The surface that this binder covered is mostly helical: a stretch of small and nonpolar side chains, bordered by arginines and other polar residues, on a phage portal protein from Chloroflexota. The sequence shown may be just one domain of that protein.

Target sequence: MYQTSYPRSNNRQQEVTREYSRILSAAVVSAQFRQMLLSNPGMALTAGFGGEKFQLNNEDRNRLTEIRATTLADFASQLNIAMKAPVMGRSAVAAD

The starting design was a minibinder of 64 residues in three helices: SEEEFKKEAKKLMYLLYLHFTGKGKKKNKEKFEKELFESIFTVLESFPQKKVDAFIDKFEKILN

Modelled complex:
Amino acid sequence: MYQTSYPRSNNRQQEVTREYSRILSAAVVSAQFRQMLLSNPGMALTAGFGGEKFQLNNEDRNRLTEIRATTLADFASQLNIAMKAPVMGRSAVAAD
Amino acid sequence: SEEEFKKEAKKLMYLLYLHFTGKGKKKNKEKFEKELFESIFTVLESFPQKKVDAFIDKFEKILN
């Protein structure tokens, strides 16, 4: 296999980063996909974009489906925080 | 600042163009995907949501 000299966690992070960027890229360029992502992220992930489906395991998929945002910027901010520091779930309680 | 926003938005527009046309694959694929990812979050997090939303709406019109 190509140049897999690093631990599995590094490969997993790169794959997740790639898929998240594909999802956000689709949301930037398509109002239809963006509205679906913001209102029902699980449905958006299942539907895919541009004839392609997103490759996420259940954990990463669930992380996206737990986000509640009304704008793409807010969605992306919450996603970025969740990727870096998973403690966020408790401190966001005030906004429920 | 406004100058920083225009700079980052322009970079993101170019990276998105490369991504959806497939031309980004001519560069190092791994490096390109990382650069695109970082640019998306830079624009979405570093600027007021109102500016970001206006950028997104304008960019969508350009692609259509």
């Amino acid at each position: 296999m190509y140049q897999t000299s690093y631990p599995r966690s590094n490969n997993r992070q790169q794959e997740v980063t790639r898929e998240y960027s594909r999802i956000l890229s689709a949301a930037v360029v398509s109002a239809q996909f963006r509205q679906m992502l913001l209102s029902n992220p699980g449905m958006a992930l299942t539907a895919g974009f541009g004839g392609e489906k997103f490759q996420l395991n259940n954990e990463d998929r669930n992380r996206l489906t737990e986000i509640r945002a009304t704008t793409l910027a807010d969605f992306a901010s919450q996603l970025n925080i969740a990727m870096k520091a998973p403690v966020m779930g408790r401190s966001a309680v005030a906004a429920d | 600042s406004e100058e920083e926003f225009k700079k980052e938005a322009k970079k993101l527009m170019y990276l998105l163009y490369l991504h959806f046309t497939g031309k980004g694959k001519k560069k190092n694929k791994e490096k390109f995907e990382k650069e695109l990812f970082e640019s998306i979050f830079t624009v979405l997090e570093s600027f007021p949501q109102k500016k970001v939303d206006a950028f997104i709406d304008k960019f969508e019109k350009i692609l259509n």

The binder's first helix lay against target S25, V28, V29 and F49. Its second spanned the target helices carrying T17 to S25 and A73 to M83, and its third ran past target T71, L72, R34 and V29. All structures and binding effects described here were computed, and none was measured. Each round made one substitution in the parent, the best design up to that point.

Round 1 made Q49D in the binder's third helix, and the variant was predicted to bind about as well as the parent. Glutamine had hydrogen-bonded to target T71, whereas the shorter aspartate only grazed T71 and A73. The bond apparently counted for little. Q49 stayed.

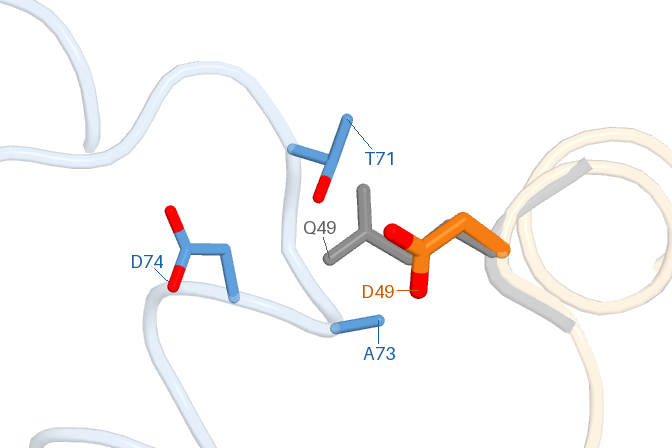
Q49D near target T71, A73 and D74, with the old side chain in gray, the new one in orange and target residues in blue. Only one of the repeated predictions is pictured each time, with dashes for its possible hydrogen bonds; a bond that most other predictions lack is treated as absent in the text.

In round 2, E60Y left predicted binding about the same and was not kept. This third-helix glutamate had formed a salt bridge with target R34 and a hydrogen bond to the A31 backbone. Tyrosine rested against target V29 and S30 instead, so new packing may have offset the lost polar contacts.

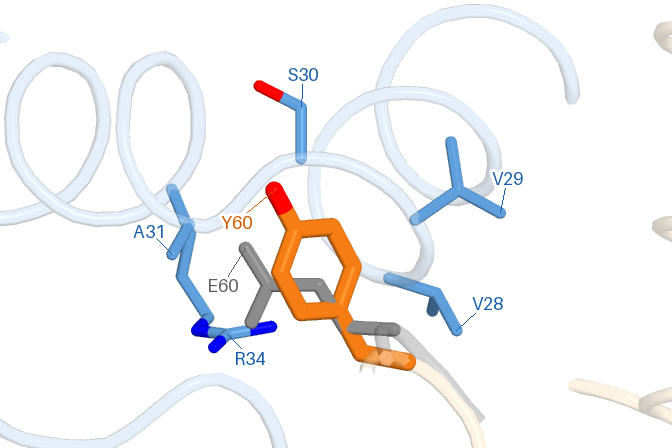
E60Y beside target V29, S30, A31 and R34.

Round 3 tried Q49S, with no appreciable change in predicted binding. Serine gave up the hydrogen bond to target T71 and scarcely reached A73, again suggesting that the bond was dispensable. The parent was retained.

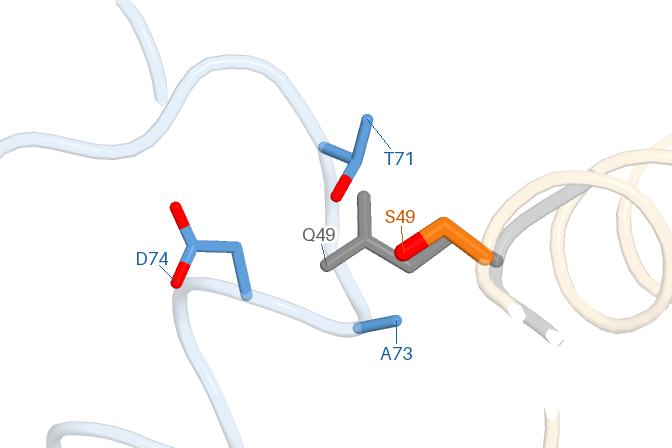
Q49S with target T71, A73 and D74.

L16K, in the first helix, was predicted to bind worse in round 4 and was dropped. Leucine had lain against target S25 and V28, while the lysine variant could not be placed reliably on the target. A charge was probably unwelcome next to the nonpolar valine.

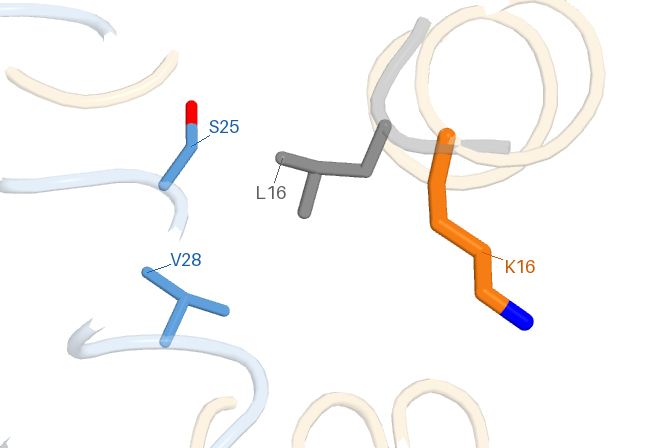
L16K laid onto the parent's pose, near target S25 and V28.

Round 5 introduced F37L in the second helix, and this design was predicted to bind far better. Leucine kept the phenylalanine's contacts with target T17, S21 and M83 and added Y20. Nearby, binder L36, F41 and L44 gained contacts with target S21, M83 and L72, respectively, although binder I40, V52 and D53 lost some packing. The smaller hydrophobic side chain may have let the helix settle more snugly. This variant became the parent.

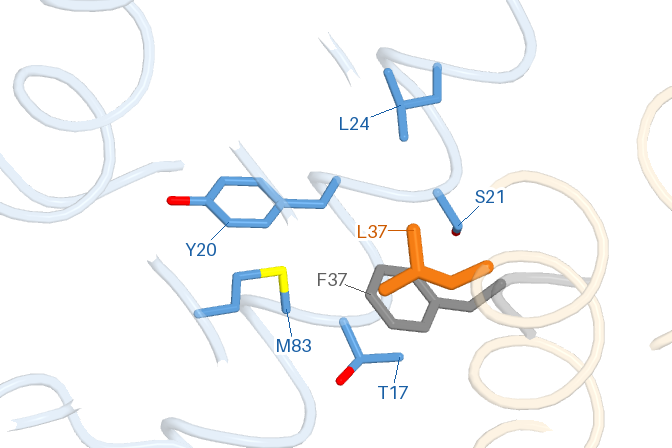
F37L among target T17, Y20, S21, L24 and M83.

With I40R in round 6, the design was predicted to bind far worse, and I40 was kept. The isoleucine had sat on target L24 and S25, in the middle of the interface. No dependable bound arrangement emerged with arginine, whose length and charge were probably hard to bury there.

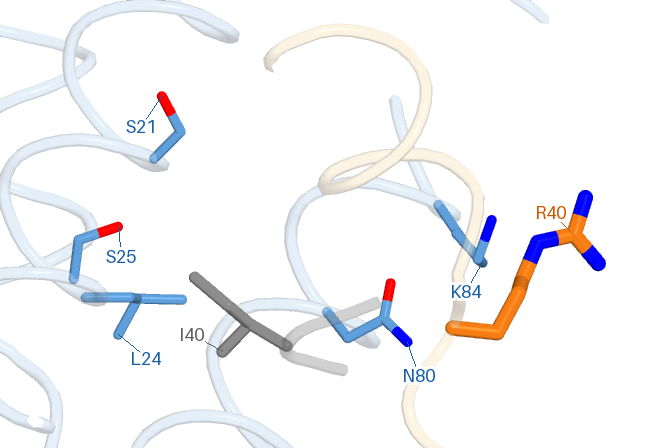
I40R superimposed on the parent's pose, with target S21, L24, S25 and N80.

Round 7 tested E33Q in the second helix, and predicted binding held about level. Glutamine lay against target R18, as glutamate had, and added a hydrogen bond to S21. Trading the charge for that bond brought no evident net benefit, so E33 remained.

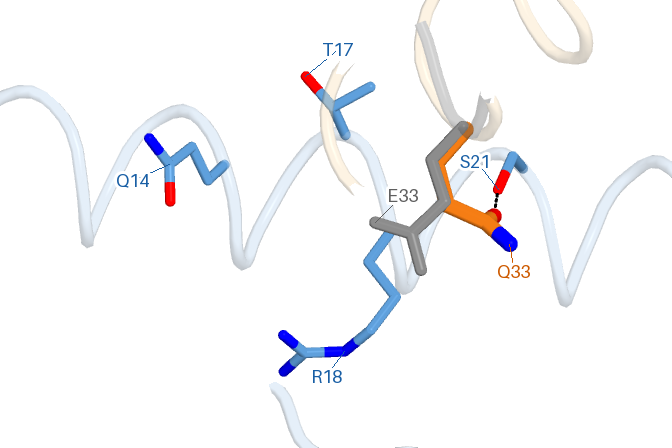
E33Q alongside target Q14, T17, R18 and S21.

The substitution in round 8 was L36F, which was predicted to bind far worse and was discarded. Leucine had touched target S21 from the second helix, but the variant's position on the target was uncertain. A rigid aromatic ring may have been too bulky for that space.

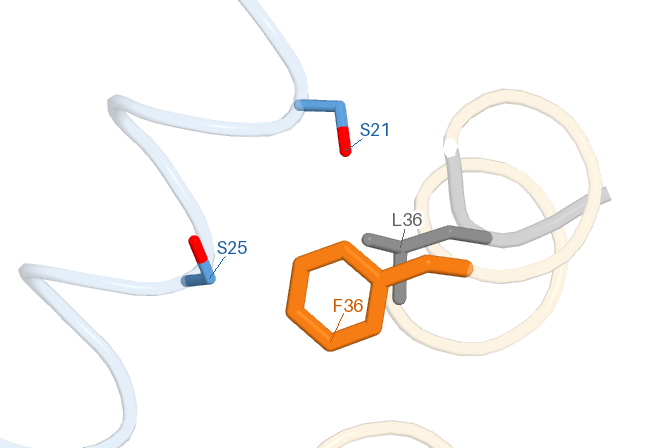
L36F next to target S21 and S25.

In round 9, E30S made little difference to predicted binding and was not adopted. Serine, like glutamate, contacted target Q14 from early in the second helix. Binder I40 lost touch with target S25, and binder Q49 with target T71, at no apparent cost.

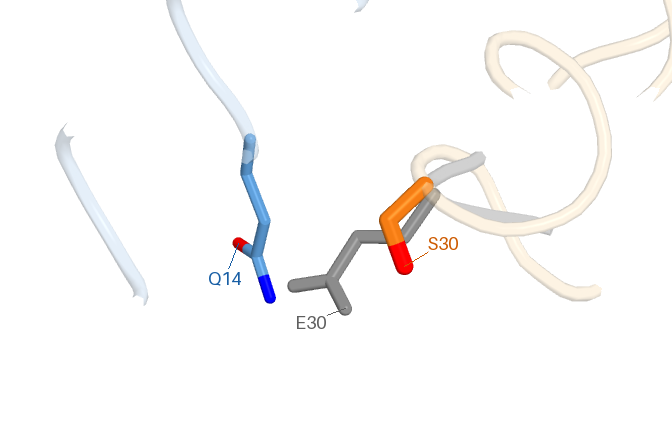
E30S and target Q14.

Round 10 made L44I in the second helix, giving a design predicted to bind worse. Leucine had covered target L72, A73 and A76, but isoleucine missed A76, and binder L36 and I40 lost their respective contacts with target S21 and S25. Branching closer to the backbone probably fitted this patch less well. The parent kept L44.

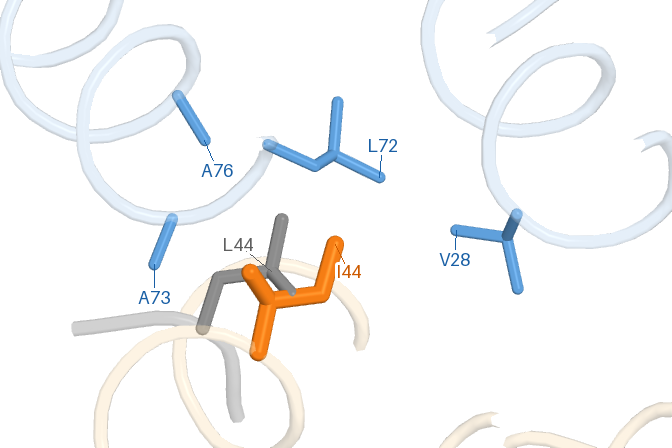
L44I facing target V28, L72, A73 and A76.

Round 11 made I56M in the third helix, and the result was predicted to bind better. Isoleucine had contacted target L72, whereas methionine lay against V28 and R34, perhaps because its longer, flexible chain could reach across to them. Binder E45 also gained a hydrogen bond to the backbone of target S77. The substitution was carried forward with F37L.

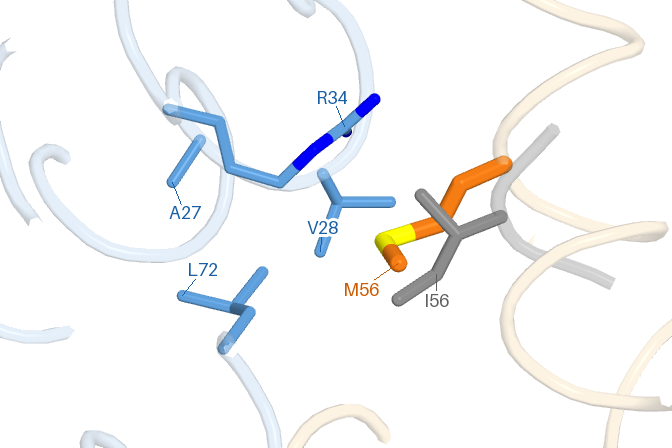
I56M among target A27, V28, R34 and L72.

L37T, in round 12, was predicted to bind far worse. Threonine made a hydrogen bond to target S21 but gave up leucine's packing against T17, Y20, S21 and M83, and binder E30 and L36 lost contacts too. A small polar residue apparently could not replace that nonpolar coverage, and L37 stayed.

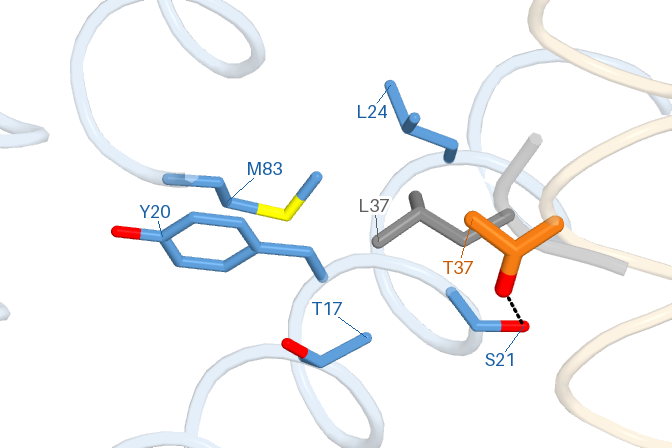
L37T with target T17, Y20, S21, L24 and M83.

In round 13, I40Y gave a variant predicted to bind far worse, which was set aside. Tyrosine kept the contacts with target L24 and S25, reached V28 and hydrogen-bonded to S25, so its own contacts did not explain the result. Elsewhere, binder F20 parted from target F49, binder F41 from target L24, and binder E45 from the target S77 backbone. The large ring may have displaced its neighbors.

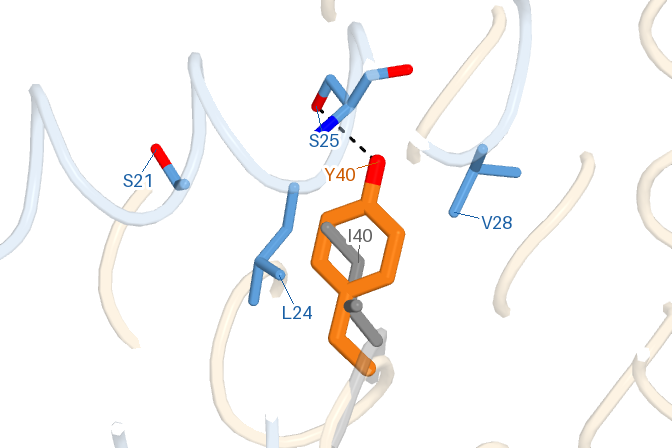
I40Y beside target S21, L24, S25 and V28.

Round 14 tried F59A in the third helix, and the design was predicted to bind better. Phenylalanine had pressed against target V28 and V29, which alanine hardly reached. However, binder F41 gained packing with target L79, while binder E60 met target V29 and binder N64 hydrogen-bonded to that valine's backbone. Removing the ring may have let the end of the helix approach more closely. This became the parent.

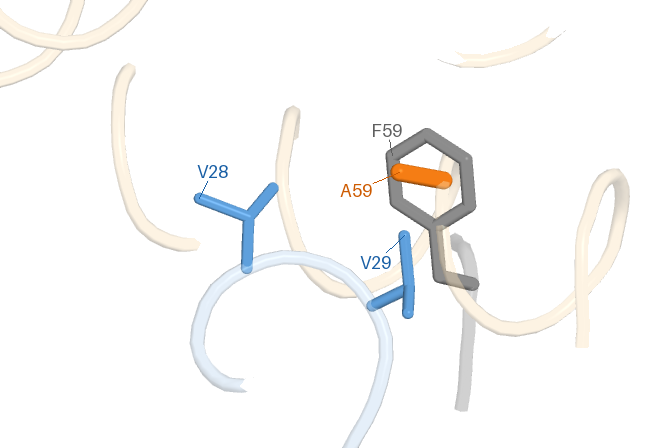
F59A opposite target V28 and V29.

Round 15 repeated E33Q in this parent, and predicted binding was again essentially unchanged. Glutamine preserved the contact with target R18 and added the hydrogen bond to S21, while binder F41 lost target L79. The substitution was left out.

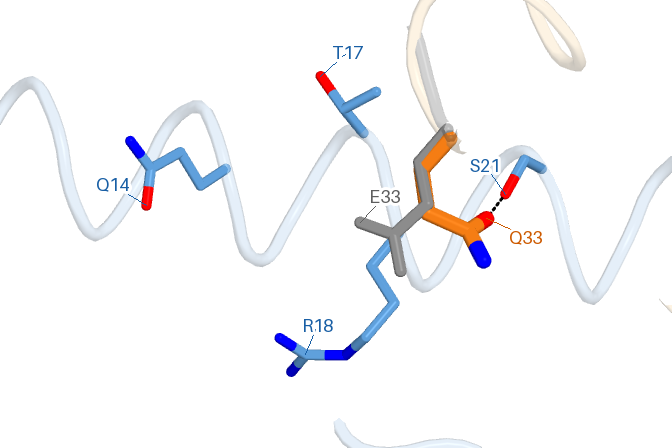
E33Q near target Q14, T17, R18 and S21.

E45D, at the end of the second helix, was predicted to bind much like the parent in round 16. Glutamate had hydrogen-bonded to target S77 and N80, whereas aspartate only brushed S77. Those bonds may have added little because water competes for such groups. E45 was retained.

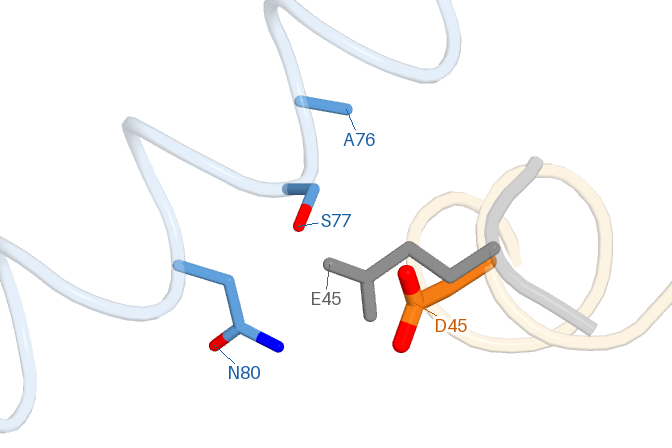
E45D by target A76, S77 and N80.

In round 17, F20L had no clear effect on predicted binding and was not taken forward. The first-helix phenylalanine had spanned target S25, V29 and F49, and leucine held only V29. New contacts from binder L16 to target V29 and from binder E60 to target S30 may have compensated.

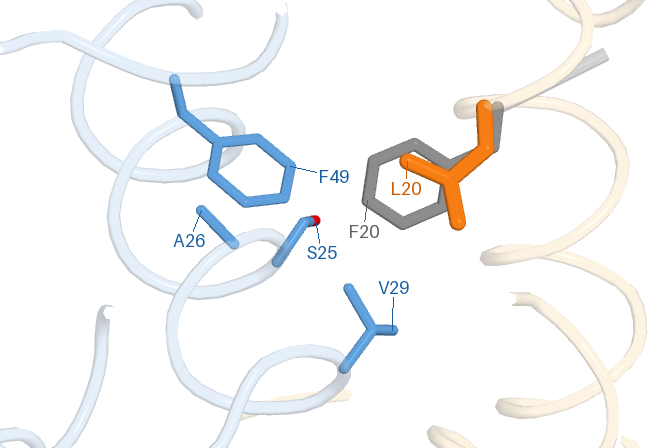
F20L with target S25, A26, V29 and F49.

Round 18 placed N64M at the binder's C terminus, and the variant was predicted to bind about equally well. Methionine stayed against target V29 but lacked the hydrogen bond to its backbone, and binder L63 lost contact with the same valine. Neither interaction seemed essential, and the parent stood.

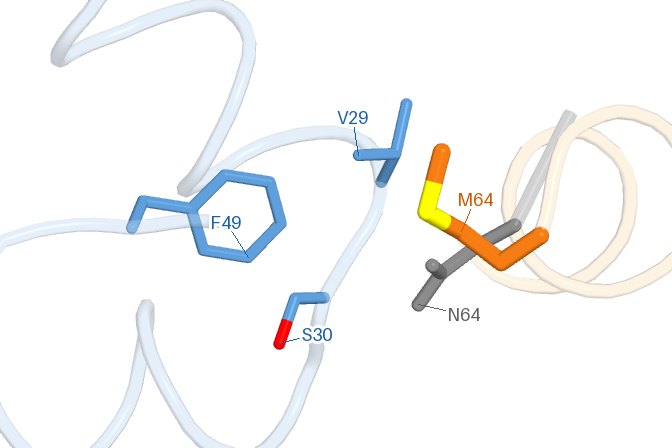
N64M near target V29, S30 and F49.

The best design overall came from round 14. It combined F37L, I56M and F59A and was predicted to bind far better than the start, with a confidently modelled interface.

Final sequence: SEEEFKKEAKKLMYLLYLHFTGKGKKKNKEKFEKELLESIFTVLESFPQKKVDAFMDKAEKILN

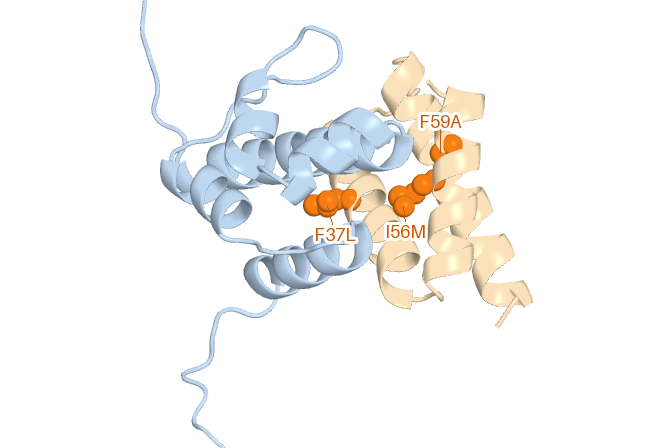
The whole final complex, with the target in pale blue, the binder in pale orange and the side chains changed by F37L, I56M and F59A as orange spheres.

The predictions favored a binder whose second helix laid closely fitted, medium-sized hydrophobic side chains on this target. Leucine was preferred at binder position 36 against target S21, at 37 against target T17, Y20 and S21, and at 44 against target L72, A73 and A76. Isoleucine was preferred at 40, over target L24 and S25. Binder F41 also packed broadly, from target L24 to M83, but was never varied. In the third helix, the predictions favored a flexible methionine at 56 and a small alanine at 59, near target V28. In the first, they preferred leucine to lysine at 16 and accepted either phenylalanine or leucine at 20.

The polar binder positions 30, 33, 45, 49, 60 and 64 tolerated the substitutions tried, even when hydrogen bonds came or went. For better predicted binding, the things to avoid were a positive charge at 16 or 40, an aromatic ring at 36, 37, 40 or 59, a small polar residue at 37, and branching next to the backbone at 44.